# Reading a minibinder's interface with HPr

The binder covers a mostly helical patch on an HPr family phosphocarrier protein from Bacillota. Nonpolar side chains run across this surface, with polar and positively charged groups alongside.

Target: MVEEKVVLDNDIGLMGRPAANFIQTAKKFLADVYLERDHKVFNGKSIMSVLSMGAGKGAKFTLRTDGPDEKEALEALLTYLKHDITLY

Starting binder, 89 residues: MEKIEKILDELIEEAREEGSEEANEVEKILKKIKRQYIKRIKYMSDEELFELVSEQFDEAFEKSGYESDLLVKYQEKFVERYKEAKANQ

Predicted complex (target, then binder):
């Protein structure tokens, strides 16, 4: 299991198309993907769970991956959240 | 039980009023989810029913190939209205 703290910097946060793209990326990996915010844990492979987290601009949460490809999954999702999310 | 069914009914009507081909497909998805909800309302708690509806939405999103922005919009509406209804309880 590996994890990293994230701060969202895009205008709409992890909702809409940004959330959909996150799910699509997360689904490429075997590792479980979790988002933790305000002591609640959300399933990073479920669009409804990610939308339920309600993370807007400036939101802080922990990204956690656990599985055979956990390091690859974490790196890909961090790259998405830190760089690719702002392109949309 | 009123929260989830009421929200689904509102969203179905909104999709019908929107009237586009994409909205018609969202309407079909919402109606399918409502049918699954109705079959189980007697046997499940509110939290279990929310999870059921969420799983059906997740499945619909995956079957769309992750490409339907309109479906995601309605999924967001459902989440927002459910949170608001729960907070007012």
């Amino acid at each position: 299991m590996v994890e990293e703290k994230v701060v969202l910097d895009n205008d709409i946060g992890l909702m809409g198309r940004p959330a959909a793209n996150f799910i699509q990326t997360a689904k490429k990996f075997l590792a479980d993907v979790y988002l933790e915010r305000d002591h609640k844990v959300f399933n990073g492979k479920s669009i409804m769970s990610v939308l339920s987290m309600g993370a807007g601009k400036g939101a802080k949460f922990t990204l956690r991956t656990d599985g055979p490809d956990e390091k690859e999954a974490l790196e890909a999702l961090l790259t998405y959240l830190k760089h690719d999310i702002t392109l949309y | 039980m009123e929260k989830i069914e009421k929200i689904l009914d509102e969203l179905i009507e909104e999709a019908r009023e929107e009237g586009s081909e994409e909205a018609n497909e969202v309407e079909k998805i919402l109606k399918k989810i409502k049918r699954q909800y109705i079959k189980r309302i007697k046997y499940m708690s509110d939290e279990e029913l929310f999870e059921l509806v969420s799983e059906q939405f997740d499945e619909a999103f995956e079957k769309s190939g992750y490409e339907s922005d309109l479906l995601v919009k309605y999924q967001e509406k459902f989440v927002e209205r459910y949170k608001e209804a729960k907070a007012n309880q």

One stretch of the target contributes M15, G16, R17, A20, I23, Q24 and K27, and another S46, I47, M48, L51 and S52. The binder meets them with helix 3, helix 4 and the loop between. All structures and outcomes here come from computation, and none has been checked by experiment.

Each variant is built on and compared with the parent, the best design so far. Replaced residues always belong to the binder.

## E76V

Q: E76, in helix 4, hydrogen-bonds to the backbone of target G16 and rests against target L51. After E76V, does the binder bind more or less avidly?

A: Less avidly, the prediction says, so the parent stays. Valine still touches L51, and binder V72 gains contact with target I47, but the bond to G16 is gone. A short nonpolar side chain probably cannot replace glutamate's reach and polar tip.

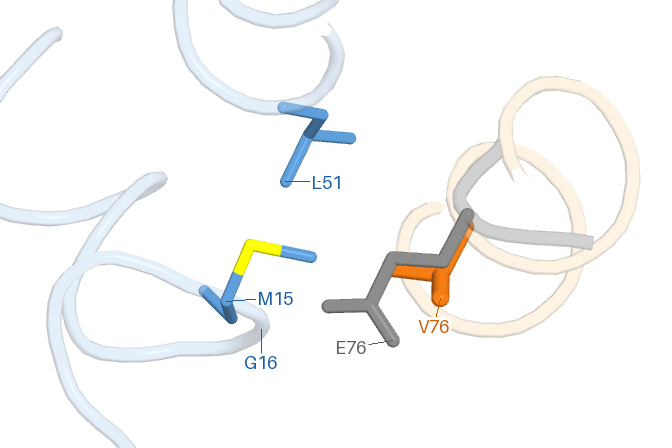
E76V beside target M15, G16 and L51, with the old side chain gray, the new one orange and target residues blue, as in all close-ups. Here and below, any dashes link polar atoms that lie close in one sampled model; the text counts only contacts that most of the models share.

## F61R+D69I+F78A

Q: F61, in helix 3, lies against target A20, I23 and I47. In helix 4, D69 forms a salt bridge with target R17, and F78 touches target M48. Is F61R+D69I+F78A likely to harm binding?

A: Yes, it is predicted to be very harmful, and it is dropped. The model cannot place this binder reliably. Putting a charge on a nonpolar patch, removing a salt bridge and shrinking a ring could each contribute.

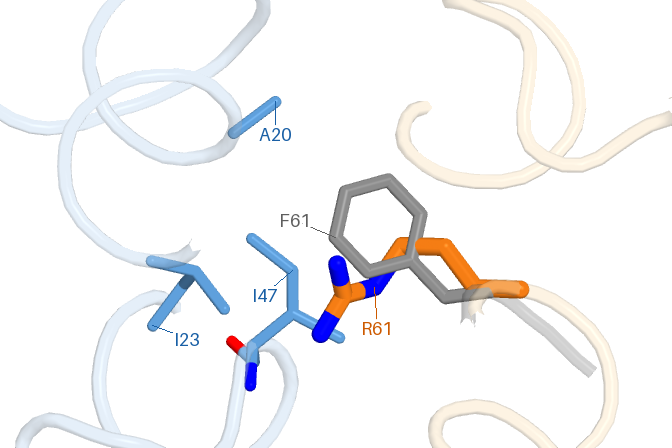
F61R, with the variant laid onto the parent's pose, near target A20, I23 and I47.

## Y66G

Q: Y66, in the loop, leans on target I23 and Q24 while its backbone hydrogen-bonds to target R17. If Y66G were made, would the binder lose grip?

A: No, its modelled grip would tighten, and this becomes the parent. The ring's contacts vanish, but the bond to R17 remains, and the backbone of binder G65 now bonds to Q24. Glycine may let the loop settle into a shape that presents its backbone better.

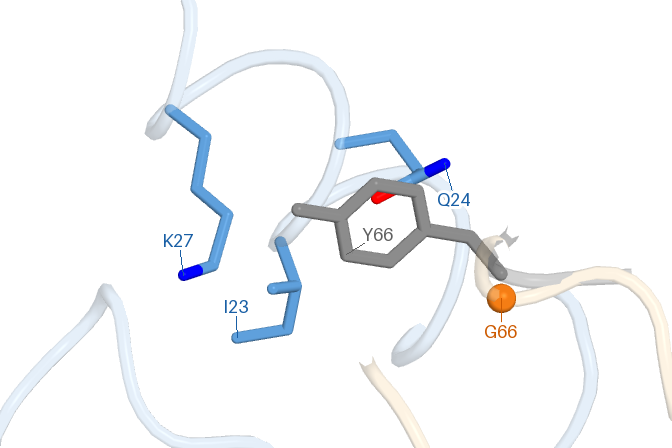
Y66G beside target I23, Q24 and K27.

## E2N+E62D+G65E

Q: E2 has no lasting target contact. E62, in helix 3, lies against target K27 and forms a salt bridge with it, and loop residue G65 bonds through its backbone to target Q24. What does E2N+E62D+G65E do to affinity?

A: It raises predicted affinity, and all three replacements pass into the parent. N2 makes no steady contact, D62 keeps the salt bridge with less packing, and E65 keeps the backbone bond. Binder E67 loses a backbone bond to target R17. These contacts do not explain the gain, and no single replacement can be credited.

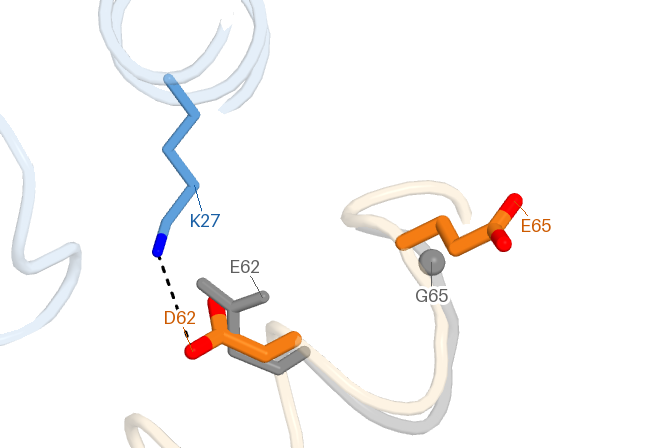
E62D and G65E, shown with target K27.

## V79S

Q: V79, in helix 4, nestles among target M48, L51 and S52. After V79S, is binding more or less avid?

A: Less avid, by the computation, so valine stays. Serine only grazes the same residues, and is probably too small and polar for this largely greasy spot.

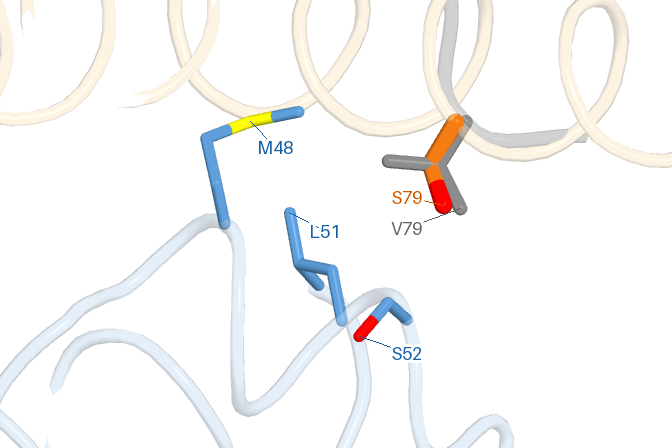
V79S among target M48, L51 and S52.

## S54N

Q: S54, in helix 3, touches target M48. Is S54N likely to be harmful to binding?

A: No, it is predicted to be neutral, and the parent is unchanged. Asparagine also touches M48, suggesting room for a somewhat larger polar group. A hydrogen bond that the parent's E67 makes to target Q24 disappears at no evident cost.

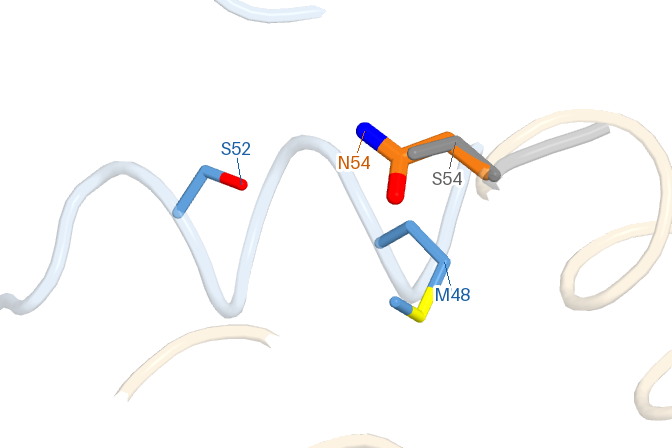
S54N near target M48 and S52.

## S54P

Q: If the same serine beside target M48 were changed by S54P, would the binder lose grip?

A: Yes, its grip is expected to loosen, so serine remains. Proline still touches M48, as binder F78 now does, and the E67 backbone regains its bond to target R17. The likelier cost lies within helix 3, since proline lacks the backbone NH that a helix uses for hydrogen bonding.

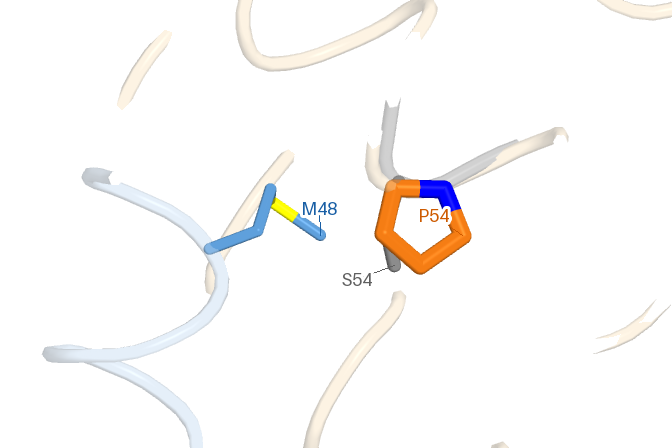
S54P beside target M48.

## Q75M

Q: Q75, in helix 4, rests against target M48. What does Q75M do to affinity?

A: Nothing meaningful; computed affinity holds steady, and Q75 is kept. Methionine reaches target I47 as well as M48, and F78 touches M48, while E67 loses its bond to target Q24. Extra nonpolar contact here seems to bring no net gain.

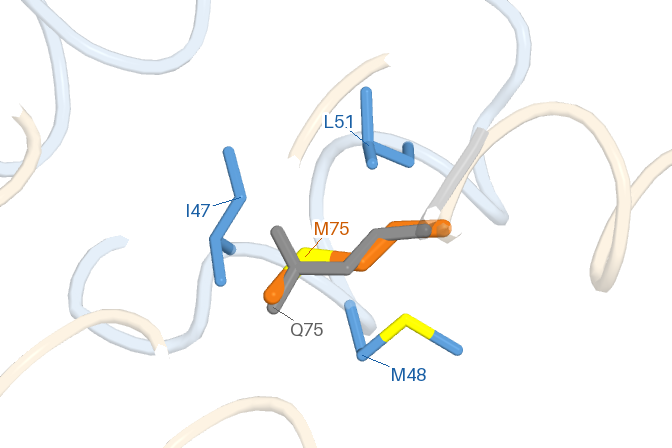
Q75M near target I47, M48 and L51.

## G66E

Q: The backbone of loop residue G66 hydrogen-bonds to target R17. After G66E, does the binder bind more or less avidly?

A: Less avidly, it seems from the model, and glycine stays. E66 makes no lasting contact, and the E65 backbone lets go of target Q24. Adding a side chain probably shifts the loop away from its favored shape.

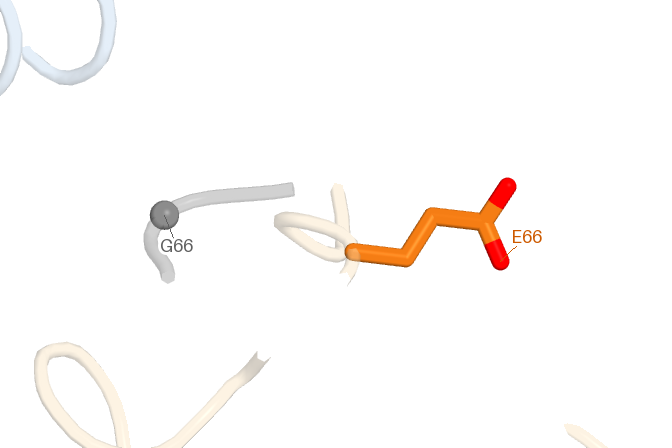
G66E, with the old binder laid onto the new pose and no target residue close enough to draw.

## V79H

Q: V79 sits against target M48, L51 and S52. Is V79H likely to harm binding?

A: Yes, severe harm is predicted, and the variant is set aside. Histidine touches only S52, and binder K83 loses both its packing against S52 and its bond to that residue's backbone. Together with V79S, this suggests a site suited to a compact nonpolar side chain.

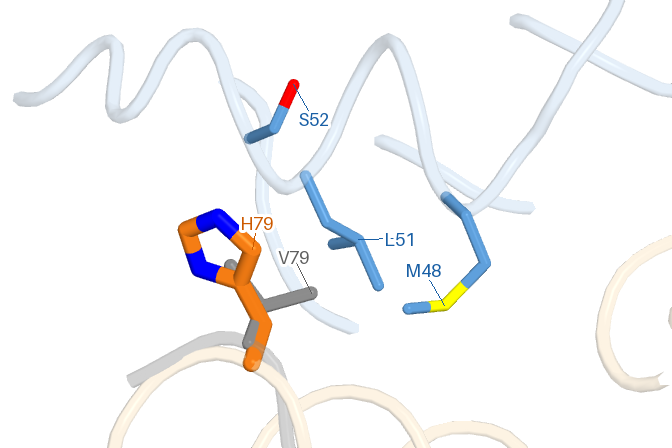
V79H among target M48, L51 and S52.

## F61L

Q: The F61 ring spans target A20, I23 and I47. Would an F61L variant lose grip?

A: Yes, its predicted grip would loosen greatly, so F61 is retained. Leucine reaches only I47. Binder D58 stops packing against target M48 and E67 loses its bond to target Q24, although F78 gains contact with M48. Being nonpolar is apparently not enough, and the patch seems to need the ring's breadth.

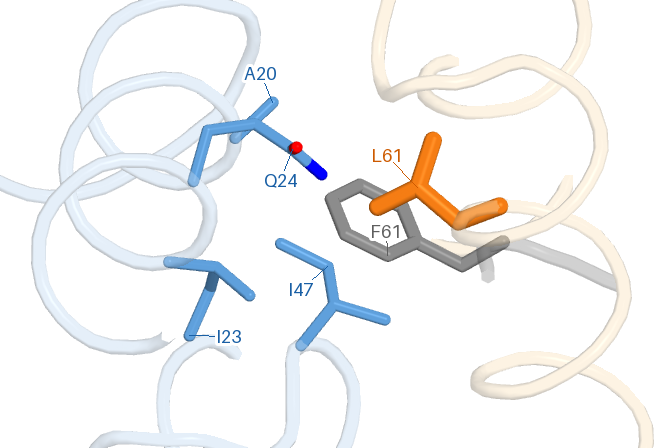
F61L near target A20, I23, Q24 and I47.

## S68D

Q: S68, in the loop, only brushes target R17. What does S68D do to affinity?

A: Predicted affinity is about the same, and the parent stands. Aspartate also just brushes R17. An opposite charge nearby probably adds little unless it is placed to pair with the arginine.

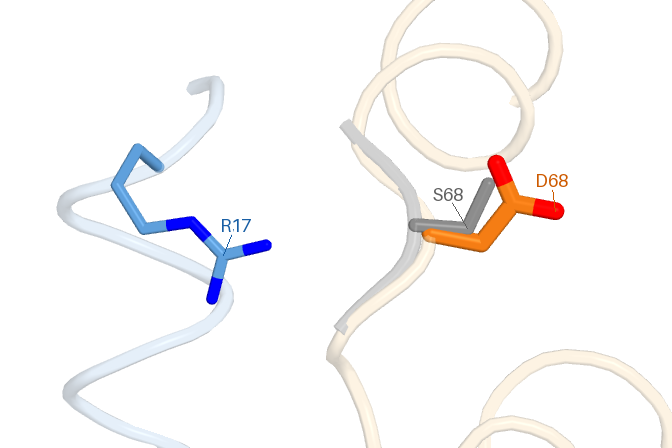
S68D near target R17.

## G66Y

Q: G66 meets target R17 through its backbone. After G66Y, which restores the starting residue, is binding more or less avid?

A: Less avid, according to the model, so G66 remains. Tyrosine keeps the R17 bond and leans on target Q24 and K27, while E67 gains a backbone bond to R17 and F78 touches target M48. However, both E65 and E67 lose their bonds to Q24. As with G66E, the side chain appears to disturb the loop's fit.

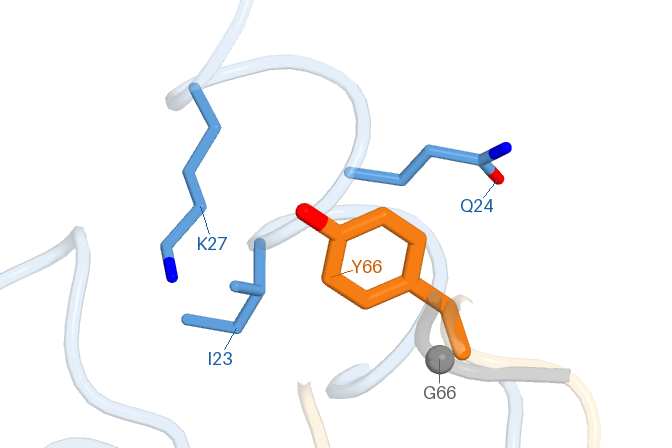
G66Y beside target I23, Q24 and K27.

## D58P

Q: D58, in helix 3, sits against target S46 and M48, hydrogen-bonding to S46 and to the backbone of target I47 and M48. Is D58P likely to be harmful?

A: Yes, the predicted damage is large, and D58 is kept. No trustworthy bound arrangement emerges. Aspartate suits the exposed backbone NH groups at the start of a target helix. Proline cannot make those bonds and may also bend helix 3, and this variant does not separate the two effects.

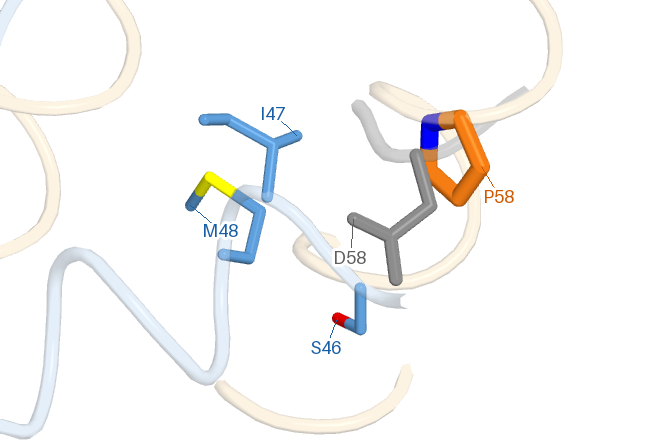
D58P, with the variant laid onto the parent's pose, near target S46, I47 and M48.

## D62E+G66Q+D69Q

Q: D62 forms a salt bridge with target K27. Target R17 bonds to the G66 backbone and forms a salt bridge with D69. Would D62E+G66Q+D69Q make the binder lose grip?

A: Yes, its modelled grip would be far looser, and none of these is kept. E62 preserves the K27 bridge and adds packing. Q66 rests on target Q24 but no longer bonds to R17, Q69 touches R17 without a salt bridge, and E65 loses its bond to Q24. The weakened hold on R17 is a plausible cause, though the replacements share the blame untested apart.

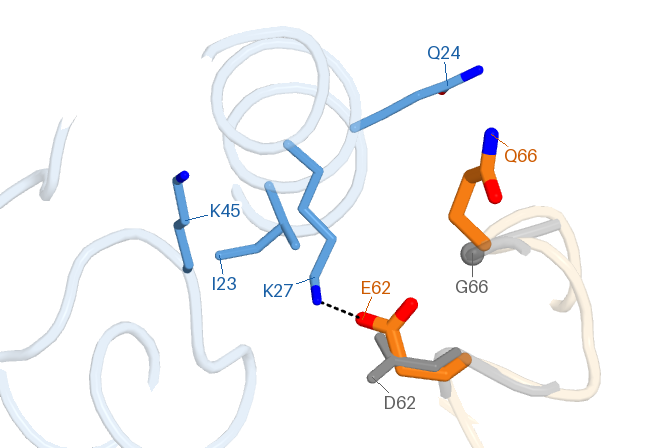
G66Q and D62E near target I23, Q24, K27 and K45.

## F50M

Q: F50, in helix 3, makes only glancing contact with target S52. What does F50M do to affinity?

A: Nothing meaningful in the prediction, and the parent is unchanged. Methionine has no steady target contact, so this fringe position probably contributes little.

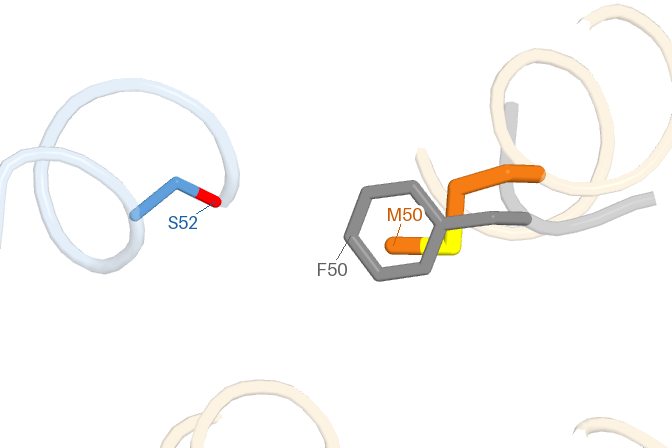
F50M near target S52.

## F61Y+D62Y+E76Y

Q: F61 covers target A20, I23 and I47, D62 pairs with target K27, and E76 now lies against target M15 and L51. After F61Y+D62Y+E76Y, does the binder bind more or less avidly?

A: Much less avidly, by prediction, so the parent stays. Y61 keeps the ring's contacts and hydrogen-bonds to target Q24 and the A20 backbone. Y62 rests on K27 and bonds to the backbone of target K45, and Y76 still touches M15 and L51. The K27 salt bridge and E67's bond to Q24 are lost. Those losses or the added bulk may outweigh the new bonds, but no one tyrosine can be singled out.

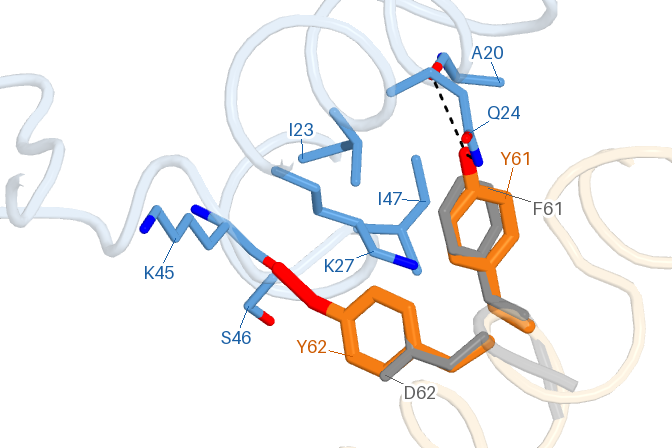
F61Y and D62Y with target A20, I23, Q24, K27, K45, S46 and I47.

## F61Y+E65L+V72A

Q: F61 lies on target A20, I23 and I47, the E65 backbone bonds to target Q24, and V72, in helix 4, touches target G16. Is F61Y+E65L+V72A likely to harm binding?

A: Yes, it is predicted to be very harmful, and it is discarded. The binder's placement is too uncertain to read contacts from. Both variants carrying F61Y fare badly, which casts suspicion on the added hydroxyl, but each includes other replacements.

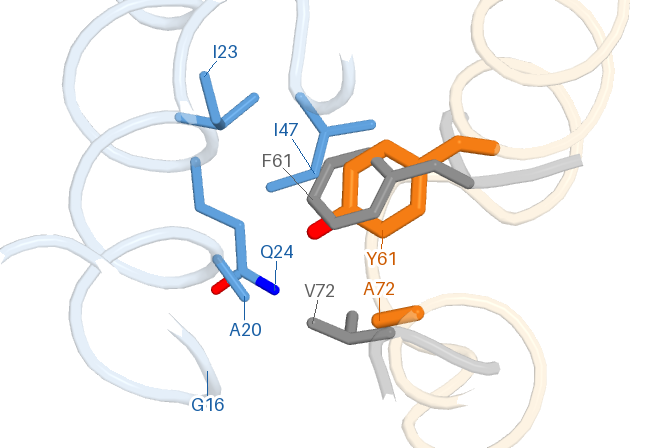
F61Y and V72A near target G16, A20, I23, Q24 and I47.

## Y37V

Q: Y37, in helix 2, has no lasting contact with the target. If Y37V were made, would the binder lose grip?

A: No, its grip is predicted to tighten, and this becomes the parent. Valine makes no steady target contact either, so the interface does not explain the gain. An effect on the binder's own fold is possible.

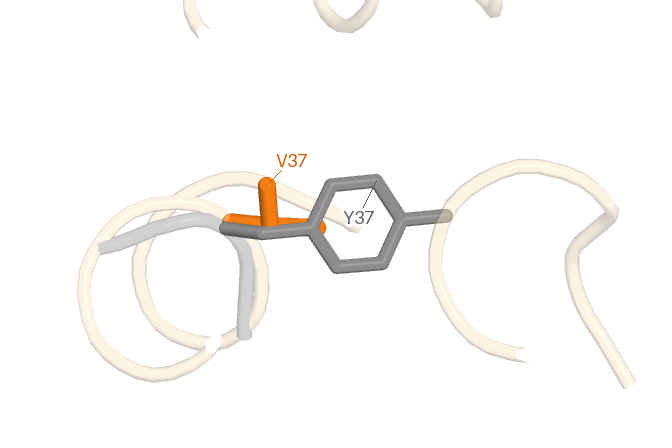
Y37V, with no target residue close enough to draw.

## The resulting design

The best design overall carries E2N+Y37V+E62D+G65E+Y66G. It is predicted to bind far better than the starting binder, and its interface is modelled with confidence.

Final binder: MNKIEKILDELIEEAREEGSEEANEVEKILKKIKRQVIKRIKYMSDEELFELVSEQFDEAFDKSEGESDLLVKYQEKFVERYKEAKANQ

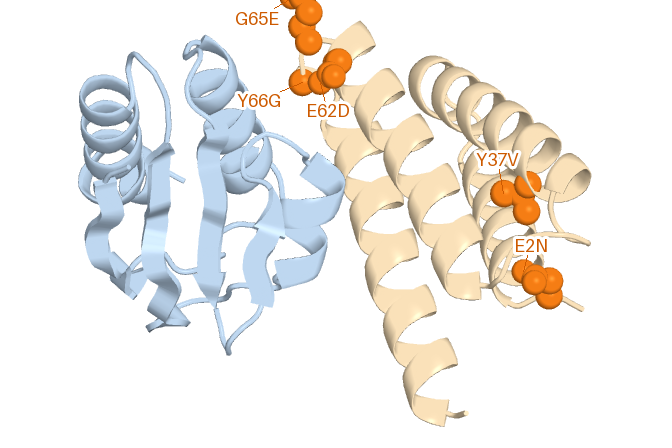
The whole final complex, with the target pale blue, the binder pale orange and side chains that differ from the start as orange spheres.

## What this target wants

The predictions favor well-fitted nonpolar side chains at the center: phenylalanine at binder position 61 over target A20, I23 and I47, and a compact valine at 79 against target M48, L51 and S52. Binder S54, F57 and Q75 also surround M48, while V72 meets target G16 and K83 holds target S52.

Among polar positions, they favor aspartate at 58, bonding to target S46 and the I47 and M48 backbone, and glutamate over valine at 76. The best design also sets acidic residues at 62 and 69 against target K27 and R17, although neither salt bridge is tested alone. In the loop, glycine is preferred at 66, apparently letting binder residues 65 to 67 hydrogen-bond to target R17 and Q24.

The predictions argue against proline at 54 or 58, leucine at 61, serine or histidine at 79, and the larger residues tried at 66. Tyrosine and arginine at 61 remain suspect. The replacements tried at 50, 68 and 75 make little difference, and added contacts alone are no assurance of better predicted binding.